# Nanobody designs against a YjcQ family protein

The target is a YjcQ family protein from Faecalibaculum rodentium.

Target sequence: MYRKRKGSKSMAKDDYFVLVYKVLSYLYACLKKGKDVTPEMLDRHGPIFQGVPEKYYVYIFRNLIDGKYIKGPFIAEYEDKTEVWKVDESTITPEGISYLMDNSTIEKVKQFLKDIKDVVPGI

Starting nanobody, numbered sequentially along the chain: QVQLQESGGGLVQAGGSLRLSCAASERTLSNYNMGWFRQAPGREREFLAQITKNLGTTYYAESVKDRTTISRDNAKNTVYLEMNNLNADDTGIYFCAAFKRVSPNSNTIRVYWGQGTQVTVSS

Co-folded model of the target and the binder:
């Protein structure tokens, strides 16, 4: 009764796997095209992570690093704060490529790549 | 716990140079990678330069690479930042930082910040 509209195809923008696949597919596209990572694209306030709390942003990068899906960034811990440093140095690994290719959400990755073509040149 | 104290800040004329020092309270500064950051009013803290603990390899932010030098003197337990050809955009609080991995193979680093020293570039 609450929702009557048909055609609801929305996915939570902050869904863990959606955010991970956006990061990995962006990095893979950069790698394939020989393009440098755009710092704004992976920034906490950038297009991928808009509206995502800082703790969740850090959590996503920590898992990507610990899972060996990316390399380059560091988790920087100090007394009352944790940050991700060198985000623009992120590089997808073969493990990250395998993860991206084995996932059943390939349709979401394809749609995301179409959506960002107008925002990020060279994808 | 390492405690860091910056010195050498103050008022500098445009086109001039600055030389900052960062002294540690402990005599084990050689166990840390060292860096310099700065923060202009209303902006986020910006990386400037880093020097590694073992080989003394240096890294610089692209925006300041051509006019900046980081060095360390482990005997004096001190790290230095020299920057030439200053302009108004170089005004801010300059921070020394010490960092090391939380464990030998971790991609997590522990960061210790200094108190900061104000640098003001007059036109």
């Amino acid at each position: 009764m609450y929702r009557k509209r048909k055609g609801s195809k929305s996915m939570a923008k902050d869904d863990y796997f959606v955010l991970v696949y956006k990061v990995l597919s962006y990095l893979y596209a950069c790698l394939k095209k020989g393009k440098d990572v755009t710092p704004e694209m992976l920034d906490r306030h950038g297009p991928i992570f808009q509206g995502v709390p800082e703790k969740y942003y850090v959590y996503i990068f920590r898992n990507l690093i610990d899972g060996k899906y990316i390399k380059g960034p560091f988790i920087a811990e100090y007394e009352d704060k944790t940050e991700v440093w060198k985000v623009d140095e992120s590089t997808i690994t073969p493990e990250g490529i395998s993860y991206l290719m084995d996932n059943s959400t390939i349709e979401k990755v394809k749609q995301f790549l179409k959506d960002i073509k107008d925002v990020v040149p060279g994808i | 716990q390492v405690q860091l104290q910056e010195s050498g800040g103050g008022l500098v004329q445009a086109g001039g140079s600055l030389r900052l020092s960062c002294a540690a309270s402990e005599r084990t500064l050689s166990n840390y990678n060292m860096g310099w950051f700065r923060q202009a009013p209303g902006r986020e803290r910006e990386f400037l330069a880093q020097i590694t603990k073992n080989l003394g390899t240096t890294y610089y932010a692209e925006s300041v690479k051509d006019r900046t030098t980081i060095s360390r003197d482990n005997a004096k337990n001190t790290v230095y930042l020299e920057m030439n050809n200053l302009n108004a955009d170089d005004t801010g609080i300059y921070f020394c930082a010490a960092f090391k991995r939380v464990s030998p193979n971790s991609n997590t680093i522990r960061v210790y910040w200094g108190q900061g020293t104000q640098v003001t570039v007059s036109s």

All structures and outcomes below are computed predictions, unverified by experiment.

## Round 1: R101Q and V111M

In the binder's CDR3, R101 grazes target F74, while V111 forms a backbone hydrogen bond with target E77 and rests against Y78 and W85. Bearing R101Q and V111M, the binder is predicted to bind far less strongly. No reliable pose emerges. Methionine may be too long for the space valine fills, though neither change is tested alone.

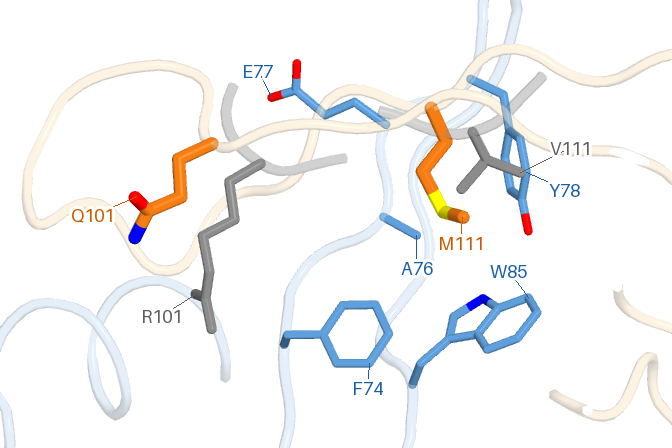
V111M and R101Q near target F74, E77, Y78 and W85, with old side chains gray, new ones orange and target residues blue. In every panel, a dashed line is a polar contact in that particular model; the discussion ignores those that don't recur across predictions.

## Round 2: T108G and R110K

Also in CDR3, T108 lies against target I75 and E77, and R110 brushes E77. Due to T108G and R110K, the modelled interaction is severely undermined. The model cannot place this variant with confidence. Glycine removes a packing side chain and may make the loop too flexible.

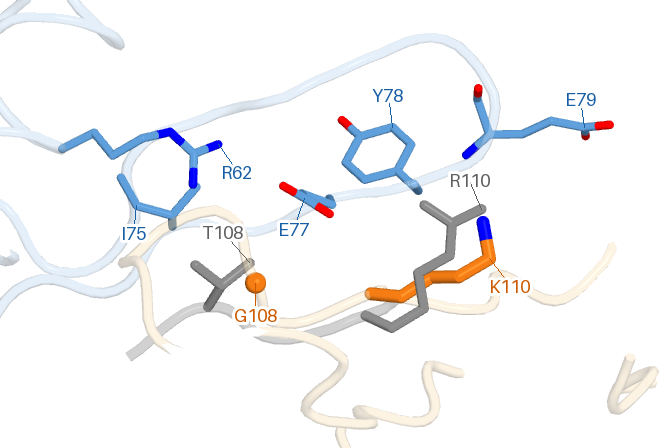
T108G and R110K, overlaid on the incumbent's pose, near target I75 and E77.

## Round 3: F99I, N107I and I109G

Binder F99, in CDR3, contacts target W85. N107 meets target I65 and pairs its backbone with I75. Binder I109 touches target F74, A76 and W85, and its backbone bonds to I75 and E77. Grafting F99I, N107I and I109G onto the incumbent is expected to loosen its grip greatly. No dependable pose results, and stripping the hydrophobic side chain from 109 is a plausible cause.

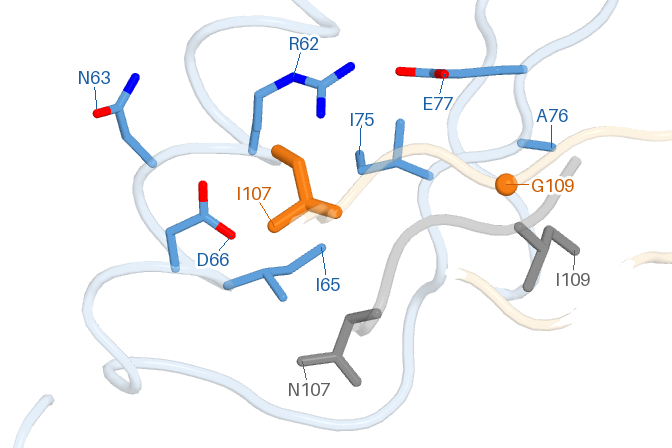
N107I and I109G, overlaid on the incumbent's pose, near target I65, I75, A76 and E77.

## Round 4: Q50D and F99M

Binder Q50, in CDR2, only just reaches target K86, and F99 sits against target W85. The Q50D/F99M variant is predicted to show stronger binding than the incumbent, and takes its place. D50 forms a salt bridge with K86, and M99 keeps the W85 contact. Binder Y59 also settles against target K86 and hydrogen-bonds to E89. The new charge pair is the likeliest benefit, though it is not isolated.

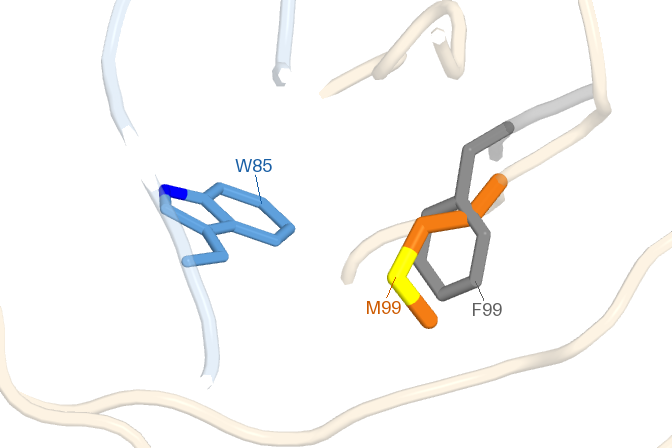
F99M beside target W85.

## Round 5: R110H and V111F

In the incumbent, R110 forms a salt bridge with target E77, and V111 still contacts target E77, Y78 and W85. The R110H/V111F variant's predicted grip is far looser than before. Its placement is uncertain. Mostly neutral histidine would replace the salt bridge poorly, and phenylalanine may crowd the target's rings.

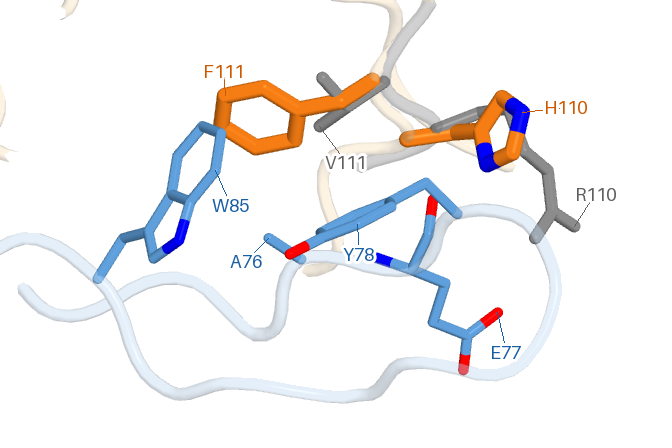
V111F and R110H, overlaid on the incumbent's pose, near target E77, Y78 and W85.

## Round 6: M99W and R101P

Binder M99 leans on target W85, and R101 skims target F74. Owing to M99W and R101P, the complex is predicted to strengthen, and both changes carry forward. W99 keeps the W85 contact, P101 has no lasting target contact, and binder Y59 loses its hold on target K86 and E89. The contacts do not explain the gain. Tryptophan may offer more hydrophobic surface, or proline may stiffen CDR3.

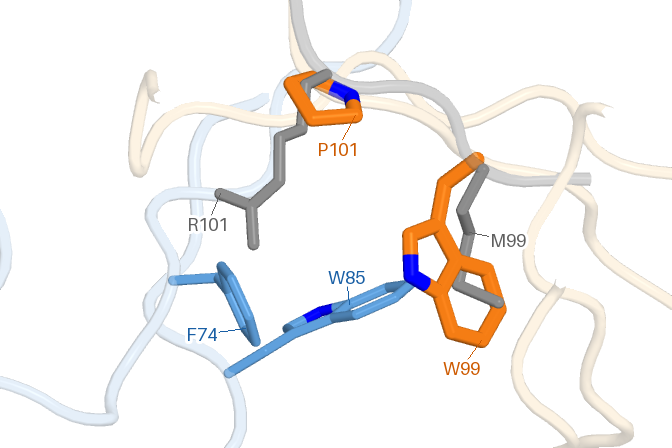
M99W and R101P near target F74 and W85.

## Round 7: Y59I, I109P and V111T

Binder Y59, in CDR2, now only grazes target K86, D88 and E89. I109 and V111 pair with the target strand at I75 and E77, and both touch its A76 and W85. Bearing Y59I, I109P and V111T, the binder is expected to bind much less strongly. No credible pose is found. Proline lacks an amide hydrogen, so it probably disrupts the strand pairing.

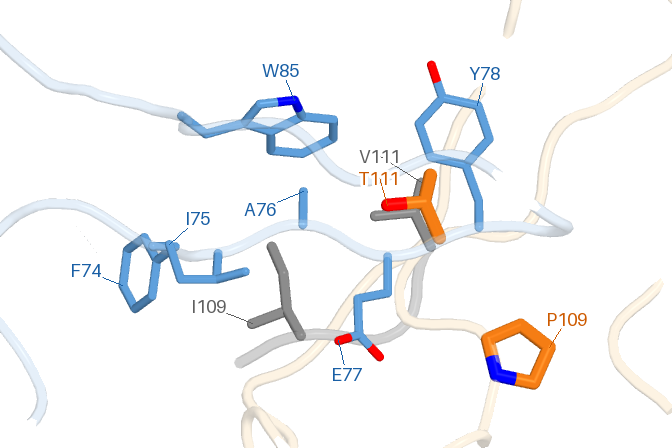
I109P and V111T, overlaid on the incumbent's pose, near target I75, A76, E77 and W85.

## Round 8: I109L and R110S

Binder I109 nestles against target F74, A76 and W85, while R110 holds target E77 through packing, a salt bridge and a hydrogen bond to its backbone. Due to I109L and R110S, the computed interaction is undermined. L109 keeps the backbone pairing but loses A76, and S110 hardly reaches E77. Losing arginine's hold on that glutamate is a likely cost.

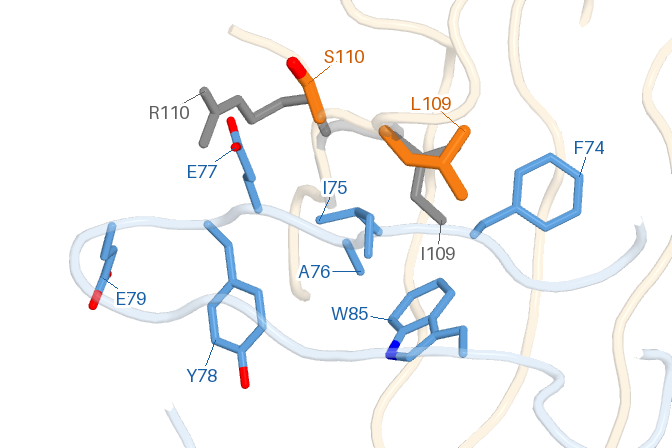
I109L and R110S near target F74, A76, E77 and W85.

## Round 9: Y59I and V111I

Binder Y59 lightly touches target K86, D88 and E89, and V111 fits against target A76, Y78 and W85. Grafting Y59I and V111I onto the incumbent loosens its modelled grip sharply. I59 brushes only K86, and I111 keeps all of valine's contacts, so the contacts leave the size of the loss unexplained. Position 111 may have no room for an extra carbon, or isoleucine may suit the charged surroundings of 59 poorly.

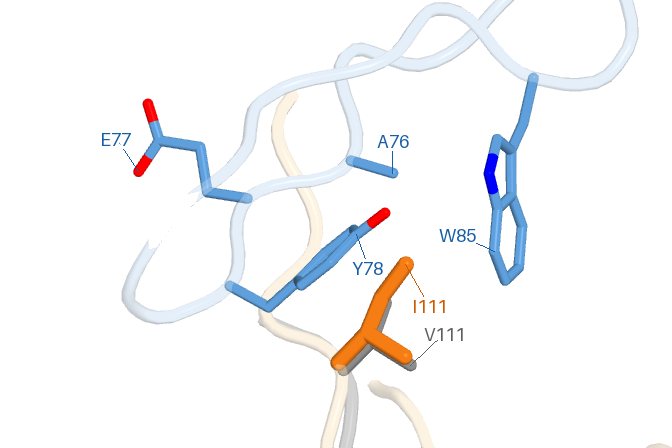
V111I beside target A76, E77, Y78 and W85.

## Round 10: Y59R, T108S and R110K

Binder Y59 sits loosely by target K86, D88 and E89, T108 contacts target I75 and E77, and R110 is salt-bridged to E77. The Y59R/T108S/R110K variant is expected to show far weaker binding than the incumbent. R59 forms a salt bridge with E89 but presses against the like-charged K86. S108 trades its packing for a hydrogen bond to target R62, and K110 only skims target E77, Y78 and E79. The CDR3 losses may outweigh the new polar contacts.

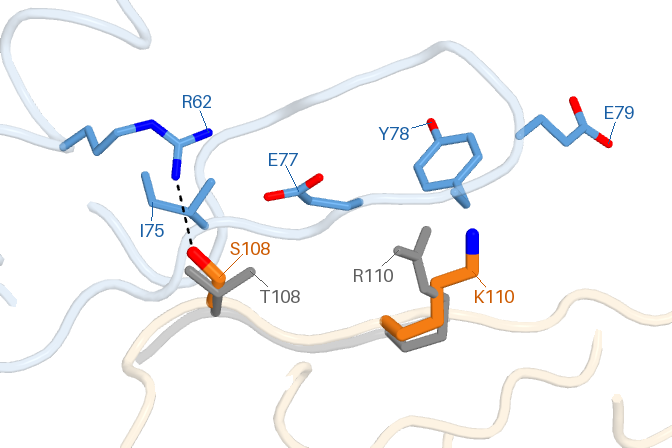
T108S and R110K near target R62, I75 and E77.

## Round 11: W99V and N107I

Binder W99 rests on target W85, and N107 touches target I65 while pairing with the I75 backbone. The W99V/N107I variant's expected grip is much looser than before. I107 keeps those contacts and adds packing with I75, but V99 scarcely reaches W85. Valine is probably too short for position 99.

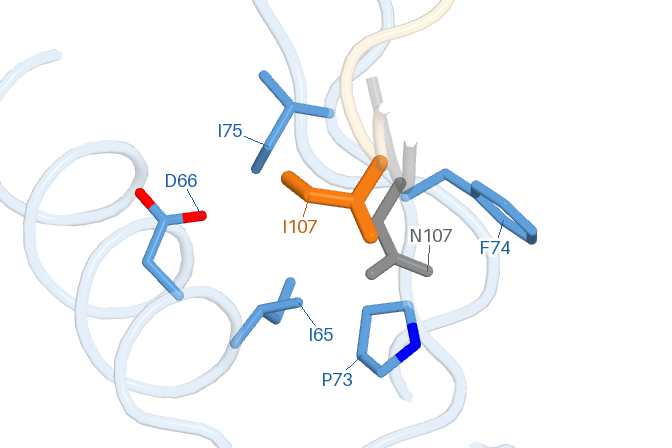
N107I near target I65 and I75.

## Round 12: D50Q, W99Y and I109L

Binder D50 is salt-bridged to target K86, W99 contacts target W85, and I109 touches target F74, A76 and W85. Owing to D50Q, W99Y and I109L, the complex is predicted to weaken. Y99 still meets W85, L109 again loses A76, and Q50 gives up the salt bridge. This fits round 4 in suggesting that the charge pair matters, although leucine may share the blame.

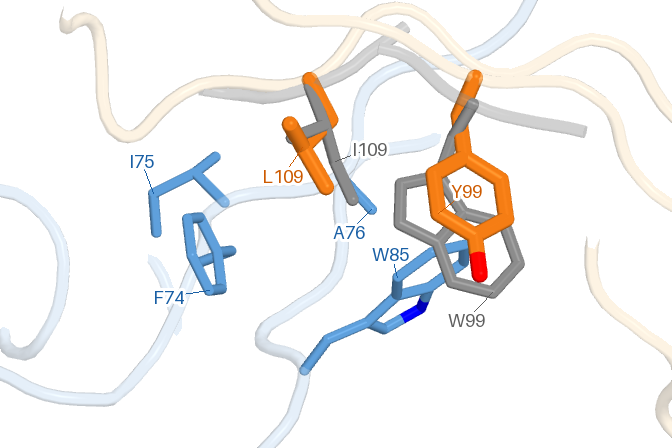
I109L and W99Y near target F74, A76 and W85.

## Round 13: N107G and T108S

Binder N107 lies against target I65, and T108 against target I75 and E77. Bearing N107G and T108S, the binder is computed to bind far less strongly. G107 keeps its backbone bond to I75 but loses I65, and S108 again swaps packing for a hydrogen bond to target R62. Backbone pairing apparently needs support from side chains.

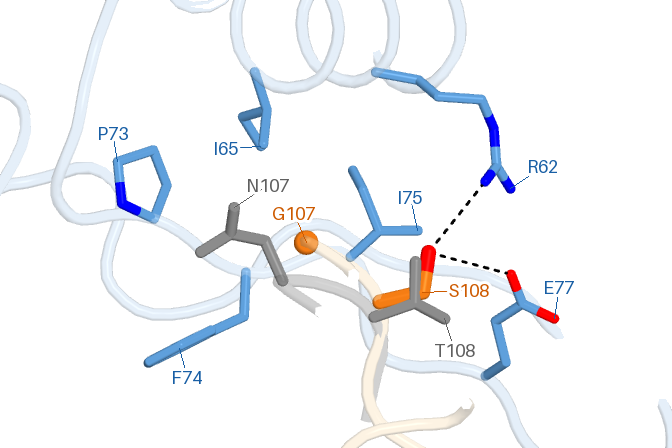
N107G and T108S near target R62, I65, I75 and E77.

## Round 14: D50S, N107K and I109P

Binder D50 pairs with target K86, N107 contacts target I65 and I75, and I109 bonds to the target backbone at I75 and E77. Due to D50S, N107K and I109P, the predicted interaction is badly undermined. The model settles on no trustworthy pose. Serine cannot form the salt bridge, and proline probably breaks the strand pairing, as inferred in round 7.

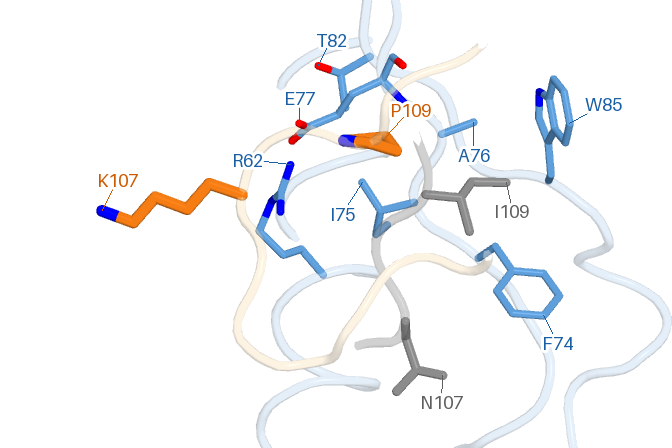
I109P and N107K, overlaid on the incumbent's pose, near target R62, I75 and E77.

## Round 15: N33D, Y59R and I109Y

Binder N33, in CDR1, has no stable target contact. Y59 grazes target K86, D88 and E89, and I109 touches target F74, A76 and W85. Grafting N33D, Y59R and I109Y onto the incumbent is predicted to improve its grip, and all three are kept.

D33 also lacks a stable contact. R59 lies against K86, despite their shared charge, and forms a salt bridge with E89. Y109 keeps F74 and the backbone pairing but leaves A76 and W85. Binder W99 now reaches F74 too, and T108 hydrogen-bonds to target R62 while retaining its packing. The salt bridge and the rearranged aromatic contacts may both help, but no change can be credited alone.

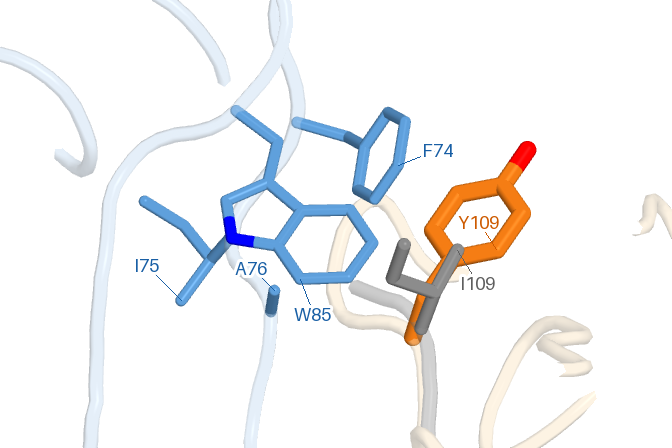
I109Y near target F74, I75, A76 and W85.

## What the predictions favor

The best design is that of round 15, predicted to bind far more strongly than the start through a confidently modelled interface. It carries N33D, Q50D, Y59R, F99W, R101P and I109Y.

Final sequence: QVQLQESGGGLVQAGGSLRLSCAASERTLSNYDMGWFRQAPGREREFLADITKNLGTTRYAESVKDRTTISRDNAKNTVYLEMNNLNADDTGIYFCAAWKPVSPNSNTYRVYWGQGTQVTVSS

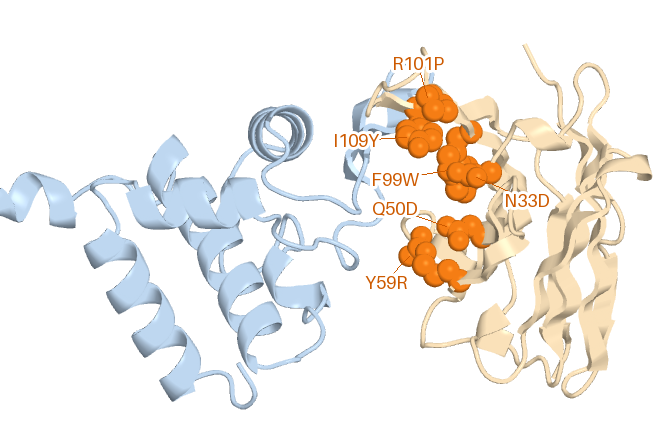
The whole final complex, with the target pale blue, the binder pale orange and side chains that differ from the start as orange spheres.

The predictions favor a CDR3 that pairs its backbone, through positions 107, 109 and 111, with the target strand at I75 and E77. Around that pairing, they favor a large hydrophobic side chain at binder 99 against target W85 and F74, isoleucine or tyrosine at 109 against F74, and compact valine at 111 against A76, Y78 and W85. The binder's framework F37 and W113 add further contact with target W85. Keeping binder N107 against target I65, T108 against I75 and R110 near E77 also appears helpful. In CDR2, the favored charges are aspartate at 50 for target K86 and, more tentatively, arginine at 59 for target E89.

The predictions disfavor glycine at binder 107 to 109, serine at 108, proline at 109, valine at 99, and replacing R110 or V111. Because every round combines changes, these preferences remain inferences.